# Fitting a minibinder to a gammaproteobacterial endonuclease

How does a small helical protein grip a surface that is partly oily and partly charged? This site on an endonuclease from Gammaproteobacteria mixes aromatic and aliphatic side chains, which favor burial, with acids and bases, which need water or a suitable partner.

Target sequence: MKHVMFALLCFPLIVSAGERNYLDTIPVFWRTLYPDGGAGLYCGTRFAAFDRDYNIEHVYPMSWVTRALRCGDRDACRRSSARFNEIESDMHNMYPARKDINRRRGALPYREIRGETHIERGCDFEIDYRAGVVEPRPASRGNIARAMLYLADRYQLQIYERQRRTLLAWHRADPPDDEERRRNRRIADVQGNANSWID

Starting binder, 81 residues: MDIDYVLKFIKEHVTADEEDANNAVKIAVIFYNKMTDEQRRQLARYLKKLAAKPSIYKKLTPEDKAFVEEVIELFGGGDDE

The two are predicted to dock like this:
């Protein structure tokens, strides 16, 4: 017998139509954009649906958002900040990435790194630990630039001047393709807005 | 949201690693009240597999562990698949 007393009494909620959270969004992201798998952001390699080696990269790092909002660590921000939850759940800032590469990137800013391109672990992704920057493969740079610029524009978040110049150059050099435009439309259908950098 | 898709997602991730298990349990909490009894029996089967992995299971919060144990207790009898 369930004596889930009072706790099971569901009152109608007045729920903000615009309030989202990341945990609700995770299955929506995968089903909407990658139901049969796809290509990872950083490596370009194919992954299958429900591939355990892939997770979600927030291209504009969430640790930069927690600092900008002064809401504590990520868990504290999720509990206390509707704005953090809105930013964390914006699918325009979310891409599939190999877990190992996503972890290595962390919250490091994007740049071009001088020197020879090295492919390690089958991925054209370089880290300069001394300078504290990462260099993604050329084919992902437009996608990255447009996600970064979009999130900064939409939520009035900062991008350092040097990084902004790099992102604008990447946007011009690697314009949107048909796949990115389709992704933009699918996200707009689900969350109600498009990324205008993709046009 | 299609609850059967949510259950498939949980099934495939709940034992993968600590991050995936944490997210999968929290997703299960969020969608639990929309599940049928049959769907909750499916969830219980997946959560039993998580509970059988101490290295992952021990990293859950006490609240999430209590949820897992209650679902298994309420719906964990019957057919195994």
């Amino acid at each position: 017998m369930k004596h889930v007393m009072f706790a099971l009494l569901c009152f109608p909620l007045i729920v903000s139509a615009g309030e989202r959270n990341y945990l609700d969004t995770i299955p929506v992201f995968w089903r909407t954009l990658y139901p049969d798998g796809g290509a990872g952001l950083y490596c370009g390699t194919r992954f299958a649906a429900f591939d355990r080696d892939y997770n979600i990269e927030h291209v504009y790092p969430m640790s930069w958002v927690t600092r900008a909002l002064r809401c504590g660590d990520r868990d504290a921000c999720r509990r206390s900040s509707a704005r953090f939850n809105e930013i964390e759940s914006d699918m325009h800032n979310m891409y599939p990435a190999r877990k190992d590469i996503n972890r290595r990137r962390g919250a490091l800013p994007y740049r071009e790194i001088r020197g020879e391109t090295h492919i390690e672990r089958g991925c054209d992704f370089e880290i300069d630990y001394r300078a504290g920057v990462v260099e993604p493969r050329p084919a992902s740079r437009g996608n990255i630039a447009r996600a970064m610029l979009y999130l900064a524009d939409r939520y009035q978040l900062q991008i350092y001047e040097r990084q902004r110049r790099t992102l604008l150059a990447w946007h011009r050099a690697d314009p949107p393709d048909d796949e990115e435009r389709r992704r933009n439309r699918r996200i707009a259908d689900v969350q109600g807005n498009a990324n205008s950098w993709i046009d | 949201m299609d609850i059967d898709y949510v259950l498939k997602f949980i099934k495939e991730h709940v034992t993968a690693d600590e991050e995936d298990a944490n997210n999968a349990v929290k997703i299960a909490v969020i969608f639990y009240n929309k599940m049928t009894d049959e769907q909750r029996r499916q969830l219980a089967r997946y959560l039993k597999k998580l509970a059988a992995k101490p290295s992952i299971y021990k990293k859950l919060t006490p609240e999430d562990k209590a949820f897992v144990e209650e679902v298994i207790e309420l719906f964990g009898g019957g057919d195994d698949e």

Structures and outcomes here are all computed, with each change in binding reflecting how a model rates the predicted interface, and nothing is measured.

The target offers L23, I26, P27, V28, W30 and R31 in a helical stretch, F50 and R52 in a loop, and K99 in another helix. The binder faces them with its first two helices and adjoining loops. Each step makes replacements in the working design, the best so far, and is compared with it.

## Step 1: K8I, F9M and I27S

What happens when binder helix 1 takes K8I and F9M, and helix 2 takes I27S? The modelled interaction gets far weaker, with no reliable placement of the binder. Originally, binder K8 rests on target F50, binder F9 on target I26, W30 and F50, and binder I27 on target L23 and I26. Losing an aromatic ring and an oily branch probably thins the hydrophobic contact, though no single replacement can be blamed.

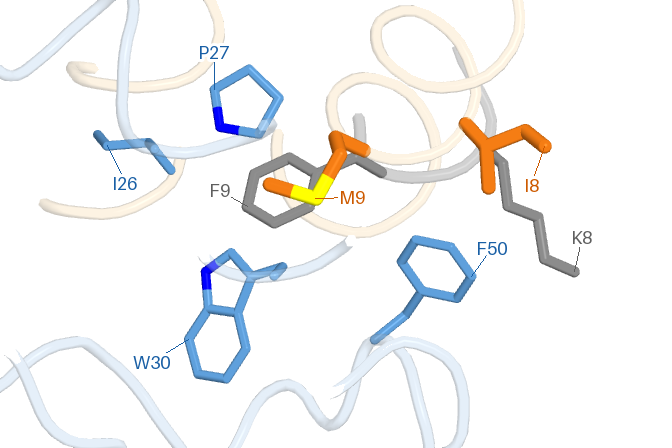
Binder F9M and K8I near target I26, W30 and F50, with old side chains gray, new ones orange and target residues blue. The close-ups each come from a single predicted structure, whose polar contacts are dashed; a bond that most other predictions lack is treated as absent in the text.

## Step 2: H13I

Can isoleucine stand in for histidine in binder helix 1? The variant ranks lower. Binder H13 lies against target F50, whereas isoleucine finds no lasting partner, and binder N23 also leaves target L23. A flat ring may reach F50 more easily than a branched chain does.

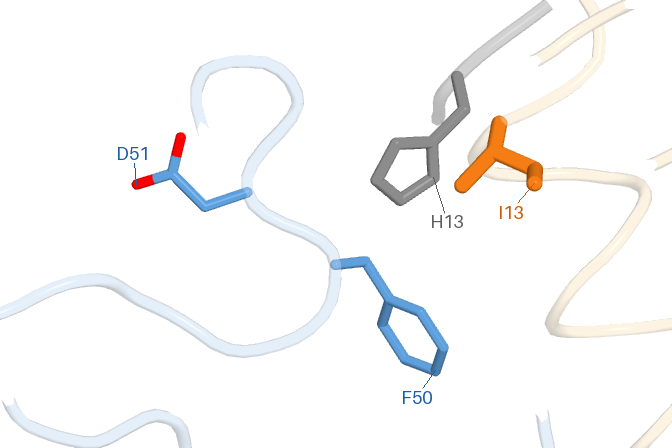
Binder H13I with target F50 and D51.

## Step 3: M1D, Y5V and E12D

How does the binder fare with M1D at its tip and Y5V and E12D in helix 1? It ranks far lower, and its position becomes uncertain. Binder M1 normally covers target P27 and V28. Binder Y5 meets target P27, R31 and F50 and hydrogen-bonds to the R31 backbone, while binder E12 touches target F50 and makes a backbone hydrogen bond to target R52. All the new side chains are shorter, so lost reach is a plausible shared cause.

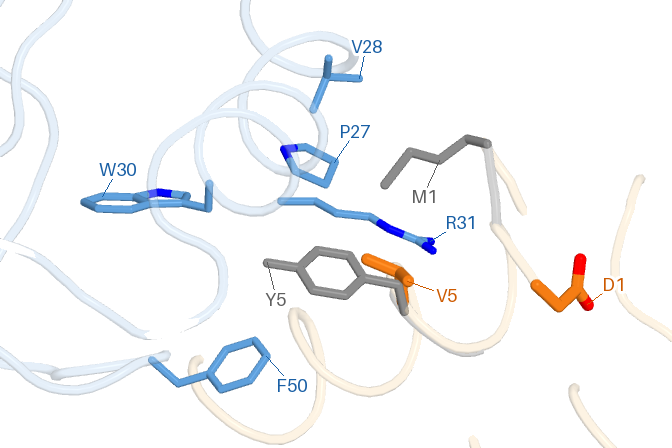
Binder Y5V and M1D, laid onto the earlier design's pose, with target P27, V28, R31 and F50.

## Step 4: D2N

What follows from swapping an acid for its amide just before binder helix 1? The modelled interaction gets weaker. Binder D2 forms a salt bridge with target R31, which asparagine only grazes, and binder N23 loses target I26. Since the two side chains are similar in shape, charge is the likely difference.

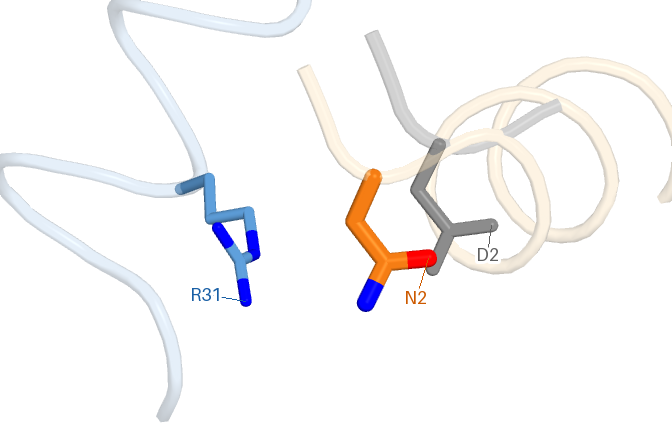
Binder D2N with target R31.

## Step 5: D2K

And with lysine at the same position? The design ranks far lower. Binder K2 still touches target R31, but sets positive charge beside positive charge. The binder moves, and its E12 loses the backbone hydrogen bond to target R52. The order of acid, then amide, then base suggests that R31 wants a negative partner.

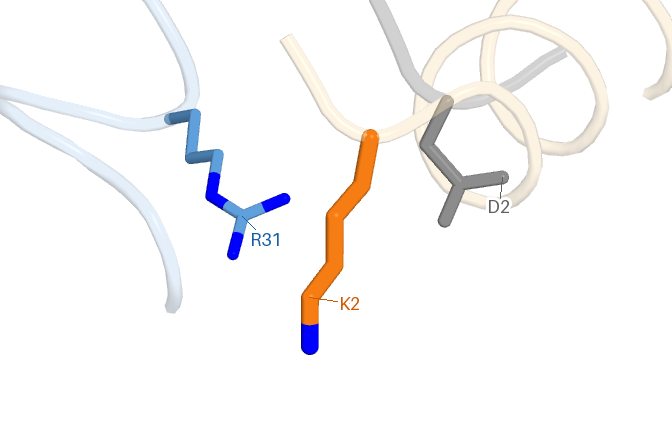
Binder D2K with target R31.

## Step 6: T15S

What does removing a methyl group do in the loop after binder helix 1? The modelled interaction becomes much weaker. Threonine and serine both just brush target R52, so the local contacts do not explain it. Elsewhere, binder Y5 loses its hydrogen bond to target R31, and binder H13 and N23 leave target F50 and L23, respectively. New contacts from binder Y32 and E70 to the target's N-terminal segment accompany these losses.

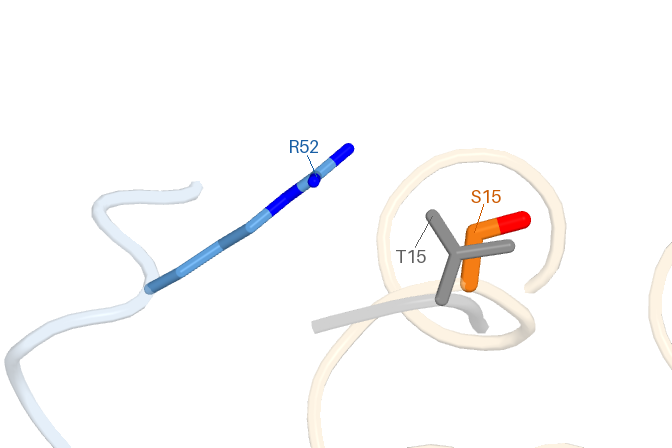
Binder T15S with target R52.

## Step 7: F75Y

What about adding a hydroxyl to a ring in binder helix 5? The variant ranks higher, and F75Y enters the working design. Neither residue keeps contact with the target, so the interface offers no explanation. An effect on the binder's own fold is possible.

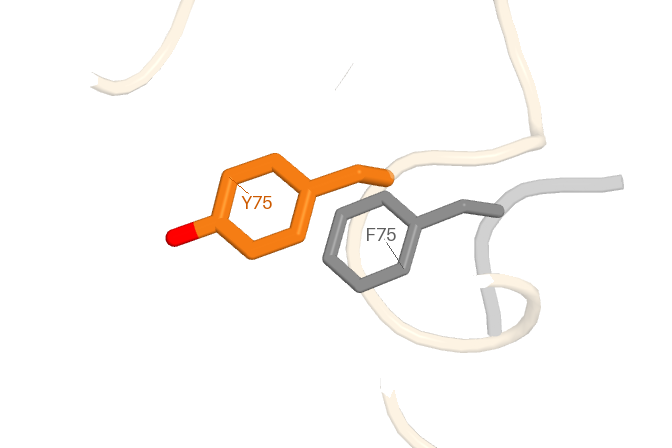
Binder F75Y, with no target residue close enough to be drawn.

## Step 8: F31Y, N33W and A66F

How do larger side chains fare, with F31Y and N33W in binder helix 2 and A66F in helix 5? Together they rank far lower. Binder F31 leans on target D24, and tyrosine hydrogen-bonds to that residue, including its backbone. Binder W33 and F66 reach target F6 and L9, respectively, where their predecessors had no regular partner. However, binder D2 loses its salt bridge to target R31, and binder H13 leaves target F50. The additions may come at the expense of more useful contacts.

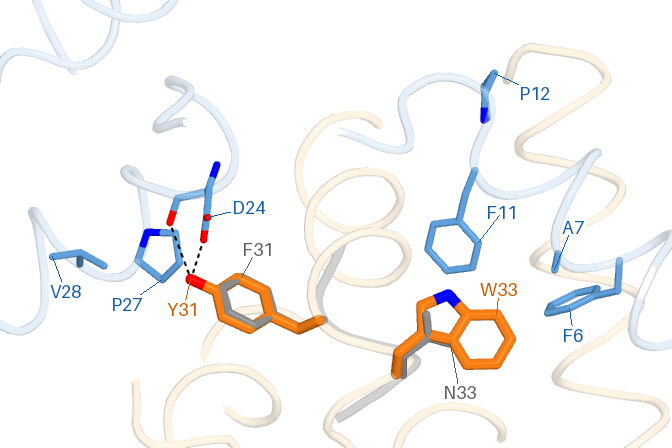
Binder N33W and F31Y with target F6, F11, D24 and P27.

## Step 9: I27Y, V29I and V71F

What results from I27Y and V29I in binder helix 2, with V71F in helix 5? The modelled interaction gets far weaker, and no dependable binding arrangement emerges. In the working design, binder I27 nestles against target I26 and P27, binder V29 touches target F11, and binder V71 has no lasting target partner. Added bulk could crowd either the interface or the binder's interior.

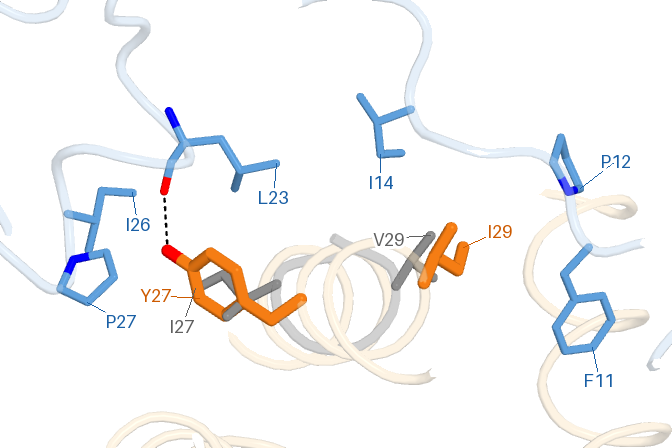
Binder I27Y and V29I with target F11, I26 and P27.

## Step 10: M1L, D20Q and N23V

Where does M1L at the binder's tip lead, combined with D20Q and N23V in helix 2? The design ranks far lower and cannot be placed with confidence. Beforehand, binder M1 contacts target P27 and V28, binder N23 contacts target L23 and I26, and binder D20 forms a salt bridge with target K99. Neutral glutamine cannot keep that charge pairing, which is one possible cause among the three changes.

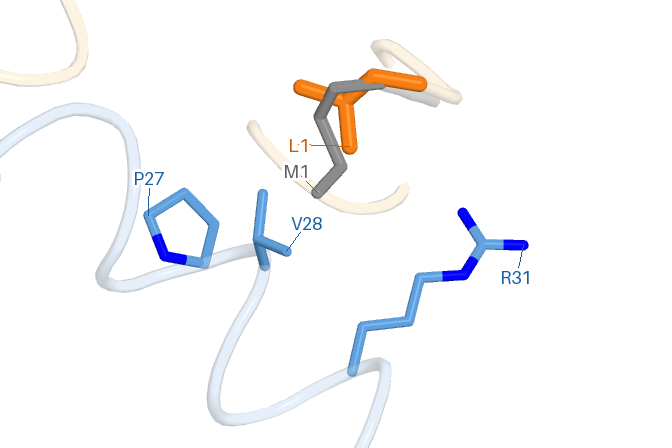
Binder M1L, laid onto the earlier design's pose, with target P27, V28 and R31.

## Step 11: K8V, D17E and E73F

What comes of K8V in binder helix 1, D17E in the following loop and E73F in helix 5? The modelled interaction is much weaker. Binder position 8 loses target F50, and position 17 loses its salt bridge to target K99 despite staying acidic. Binder E73 only skimmed target M1, but F73 settles against target W30, F50, D51 and R52 as the binder docks differently. The new ring may compete for the patch that helix 1 occupied.

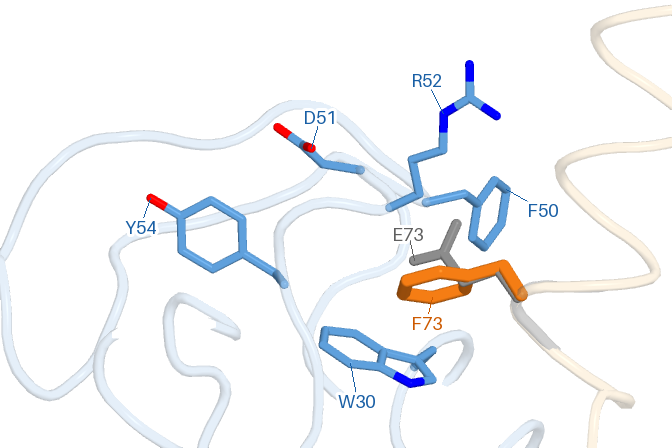
Binder E73F, with the old binder laid onto the new pose, beside target W30, F50, D51 and R52.

## Step 12: Y32N

Can a small amide replace a tyrosine in binder helix 2? This variant ranks lower. Binder Y32 rests against target L9, while asparagine holds no contact. The binder slides somewhat, and its M1 gains target R31. The ring may help through its oily contact or by supporting the fold.

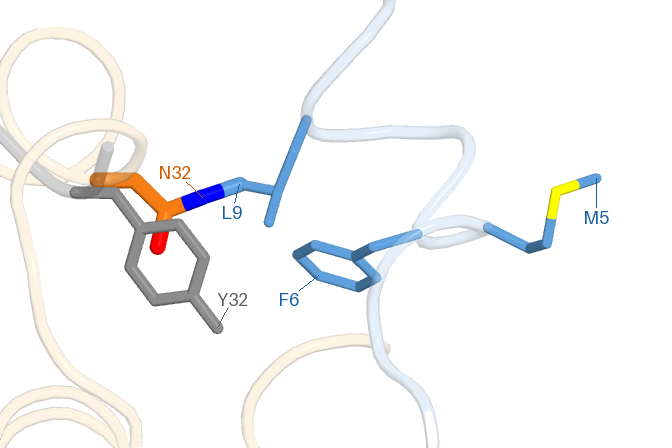
Binder Y32N with target M5, F6 and L9.

## Step 13: F67Y

What does a hydroxyl do at position 67 of binder helix 5? The ranking hardly changes, and the replacement is not kept. The ring trades target L9 for neighboring L8, and binder M1 picks up target R31. Exchanging one leucine contact for another plausibly changes little.

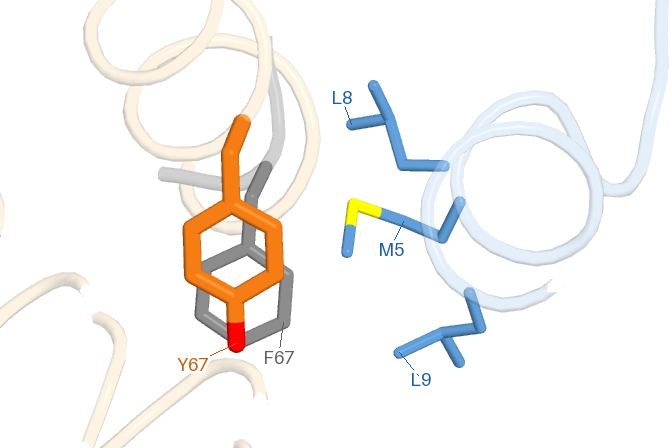
Binder F67Y with target M5, L8 and L9.

## Step 14: D17Y

How does an aromatic ring serve in the loop between binder helices 1 and 2? The modelled interaction gets far weaker, leaving the binder without a trustworthy position. Tyrosine cannot reproduce the salt bridge from binder D17 to target K99. Glutamate also lost that bridge in step 11, albeit alongside other changes, so aspartate's short reach may matter along with its charge.

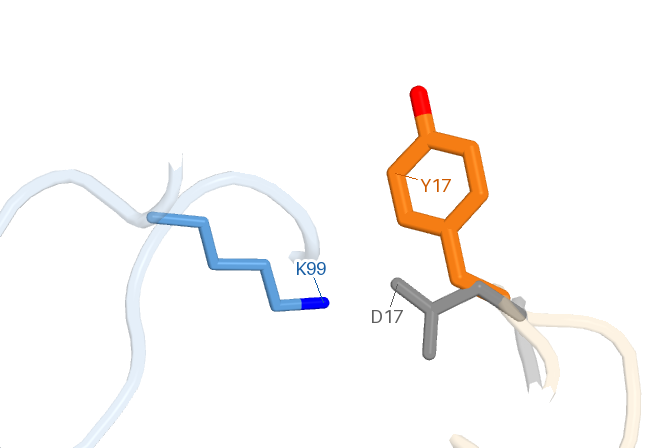
Binder D17Y with target K99.

## Step 15: N33S

What if position 33 in binder helix 2 shrinks to serine? The design ranks about level, so asparagine stays. Binder N33 has no persistent partner, and serine merely brushes target L13, while binder M1 gains target R31. Either small polar residue seems acceptable at this fringe.

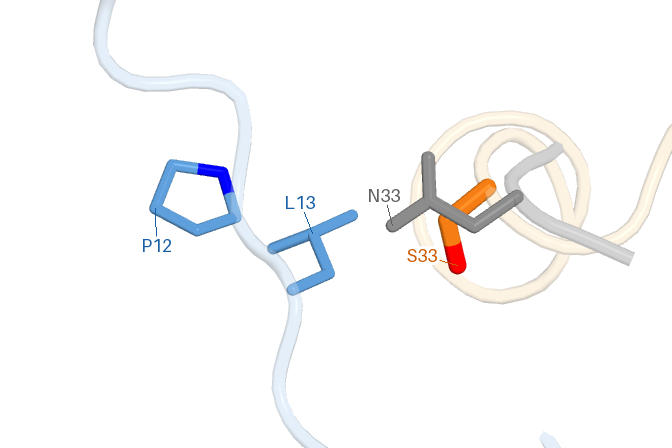
Binder N33S with target P12 and L13.

## Step 16: E12V, F67Y and L74K

How does E12V in binder helix 1 combine with F67Y and L74K in helix 5? The modelled interaction gets stronger, and all three join the working design. Binder V12 keeps glutamate's contact with target F50 and its backbone hydrogen bond to target R52, and now also presses against R52. Binder T15 gains a backbone hydrogen bond to that arginine, although binder K53 brings positive charge near it and binder H13 leaves target F50.

Binder position 67 loses target L9, and position 74 remains without a target partner. Valine may suit the F50 ring and the hydrocarbon stem of R52, but its share is not isolated, even though F67Y alone changed little.

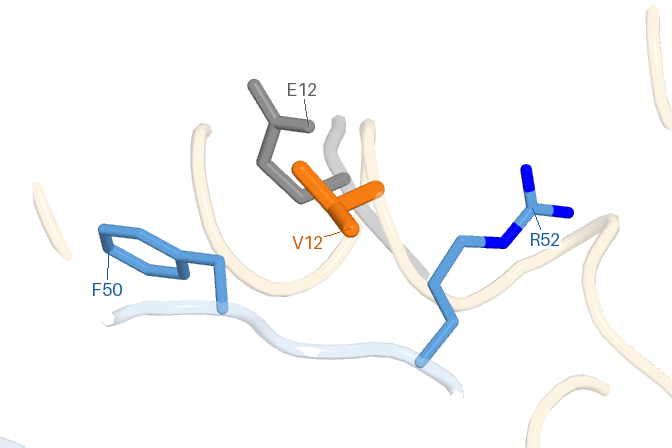
Binder E12V with target F50 and R52.

## Step 17: A16G, E19R and D20E

What is the effect of A16G in the binder's loop, with E19R and D20E in helix 2? The variant ranks far lower. Binder A16 sits against target R52, which glycine scarcely reaches, and position 19 loses a faint contact with target N55. Binder E20 keeps the salt bridge to target K99 and adds one to R52.

Meanwhile, binder Y5 gains target W30 but loses its hydrogen bond to target R31, binder V12 loses its bond to target R52, and binder F9 leaves target F50. A looser loop or a redirected arginine could be unsettling helix 1.

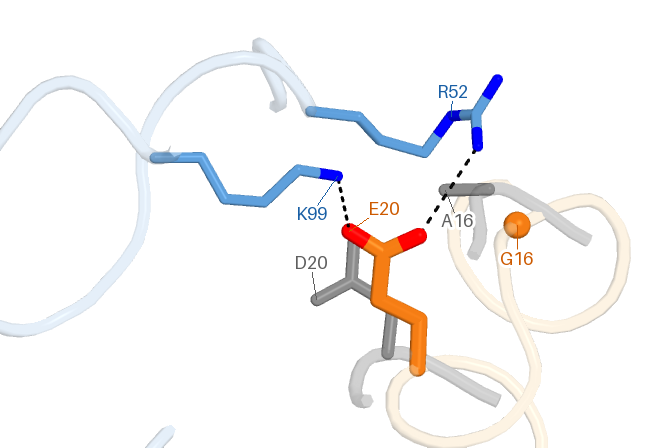
Binder D20E and A16G with target R52 and K99.

## Step 18: K8R, F9M and A16T

What happens with K8R and F9M in binder helix 1 and A16T in the loop? The modelled interaction gets weaker. Binder R8 stays on target F50, and binder M9 retains phenylalanine's partners while adding target P27. Binder T16 keeps alanine's contact with target R52 and adds a hydrogen bond. Yet the binder repositions: its Y5 gains target W30, its K53 moves away from target R52, and its T15 loses the backbone bond to R52. Flexible methionine may fill the aromatic patch less well than a ring, but the contacts do not settle the cause.

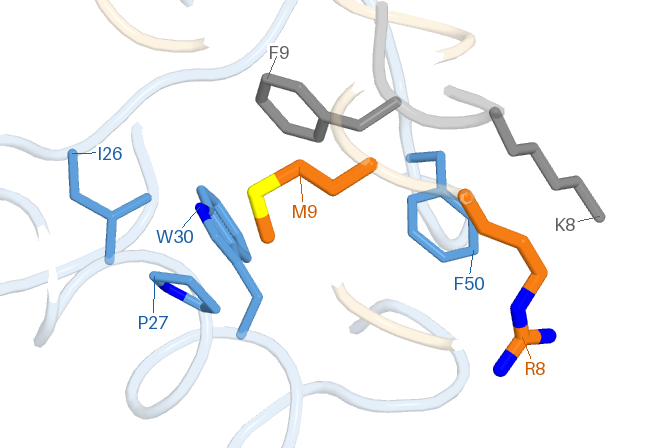
Binder F9M and K8R with target I26, P27, W30 and F50.

## What this target wants from a binder

The best design comes from step 16 and carries E12V, F67Y, L74K and F75Y. It ranks far higher than the start, with a confidently predicted interface.

Final binder: MDIDYVLKFIKVHVTADEEDANNAVKIAVIFYNKMTDEQRRQLARYLKKLAAKPSIYKKLTPEDKAYVEEVIEKYGGGDDE

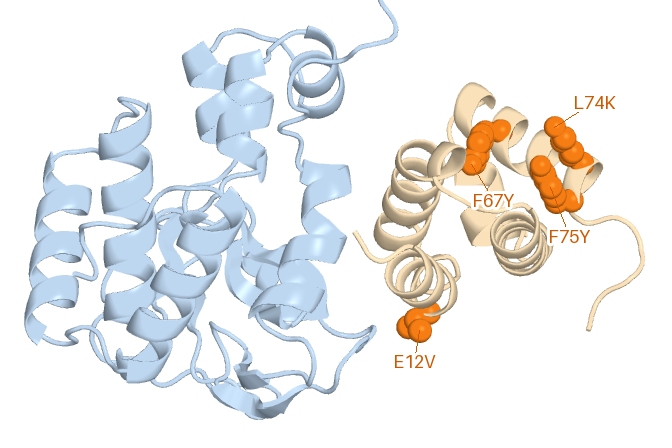
The final complex, with the target pale blue, the binder pale orange and side chains that differ from the start as orange spheres.

The predictions favor a hydrophobic center: aromatic binder Y5 and F9, with M1, V6, K8 and V12, covering the surface formed by target I26, P27, V28, W30 and F50. Binder N23, K26, I27, I30 and F31 extend the cover along target L23 to P27. Support for most of these side chains comes from contacts and grouped replacements.

Around that center, the predictions favor aspartates facing the target's bases: binder D2 at target R31, and binder D17 and D20 at target K99. Target R52 is met by binder V12, T15 and A16 through close contact and backbone hydrogen bonds. Single replacements also support keeping binder T15, Y32 and Y75, as well as H13, although the best design does without its contact to target F50.

The changes to avoid, by these predictions, are neutralizing or reversing those acids, trimming the central rings, and adding several bulky groups around the edge. A new contact is no guarantee of a higher rank, particularly when it displaces those made by helix 1 and its loop.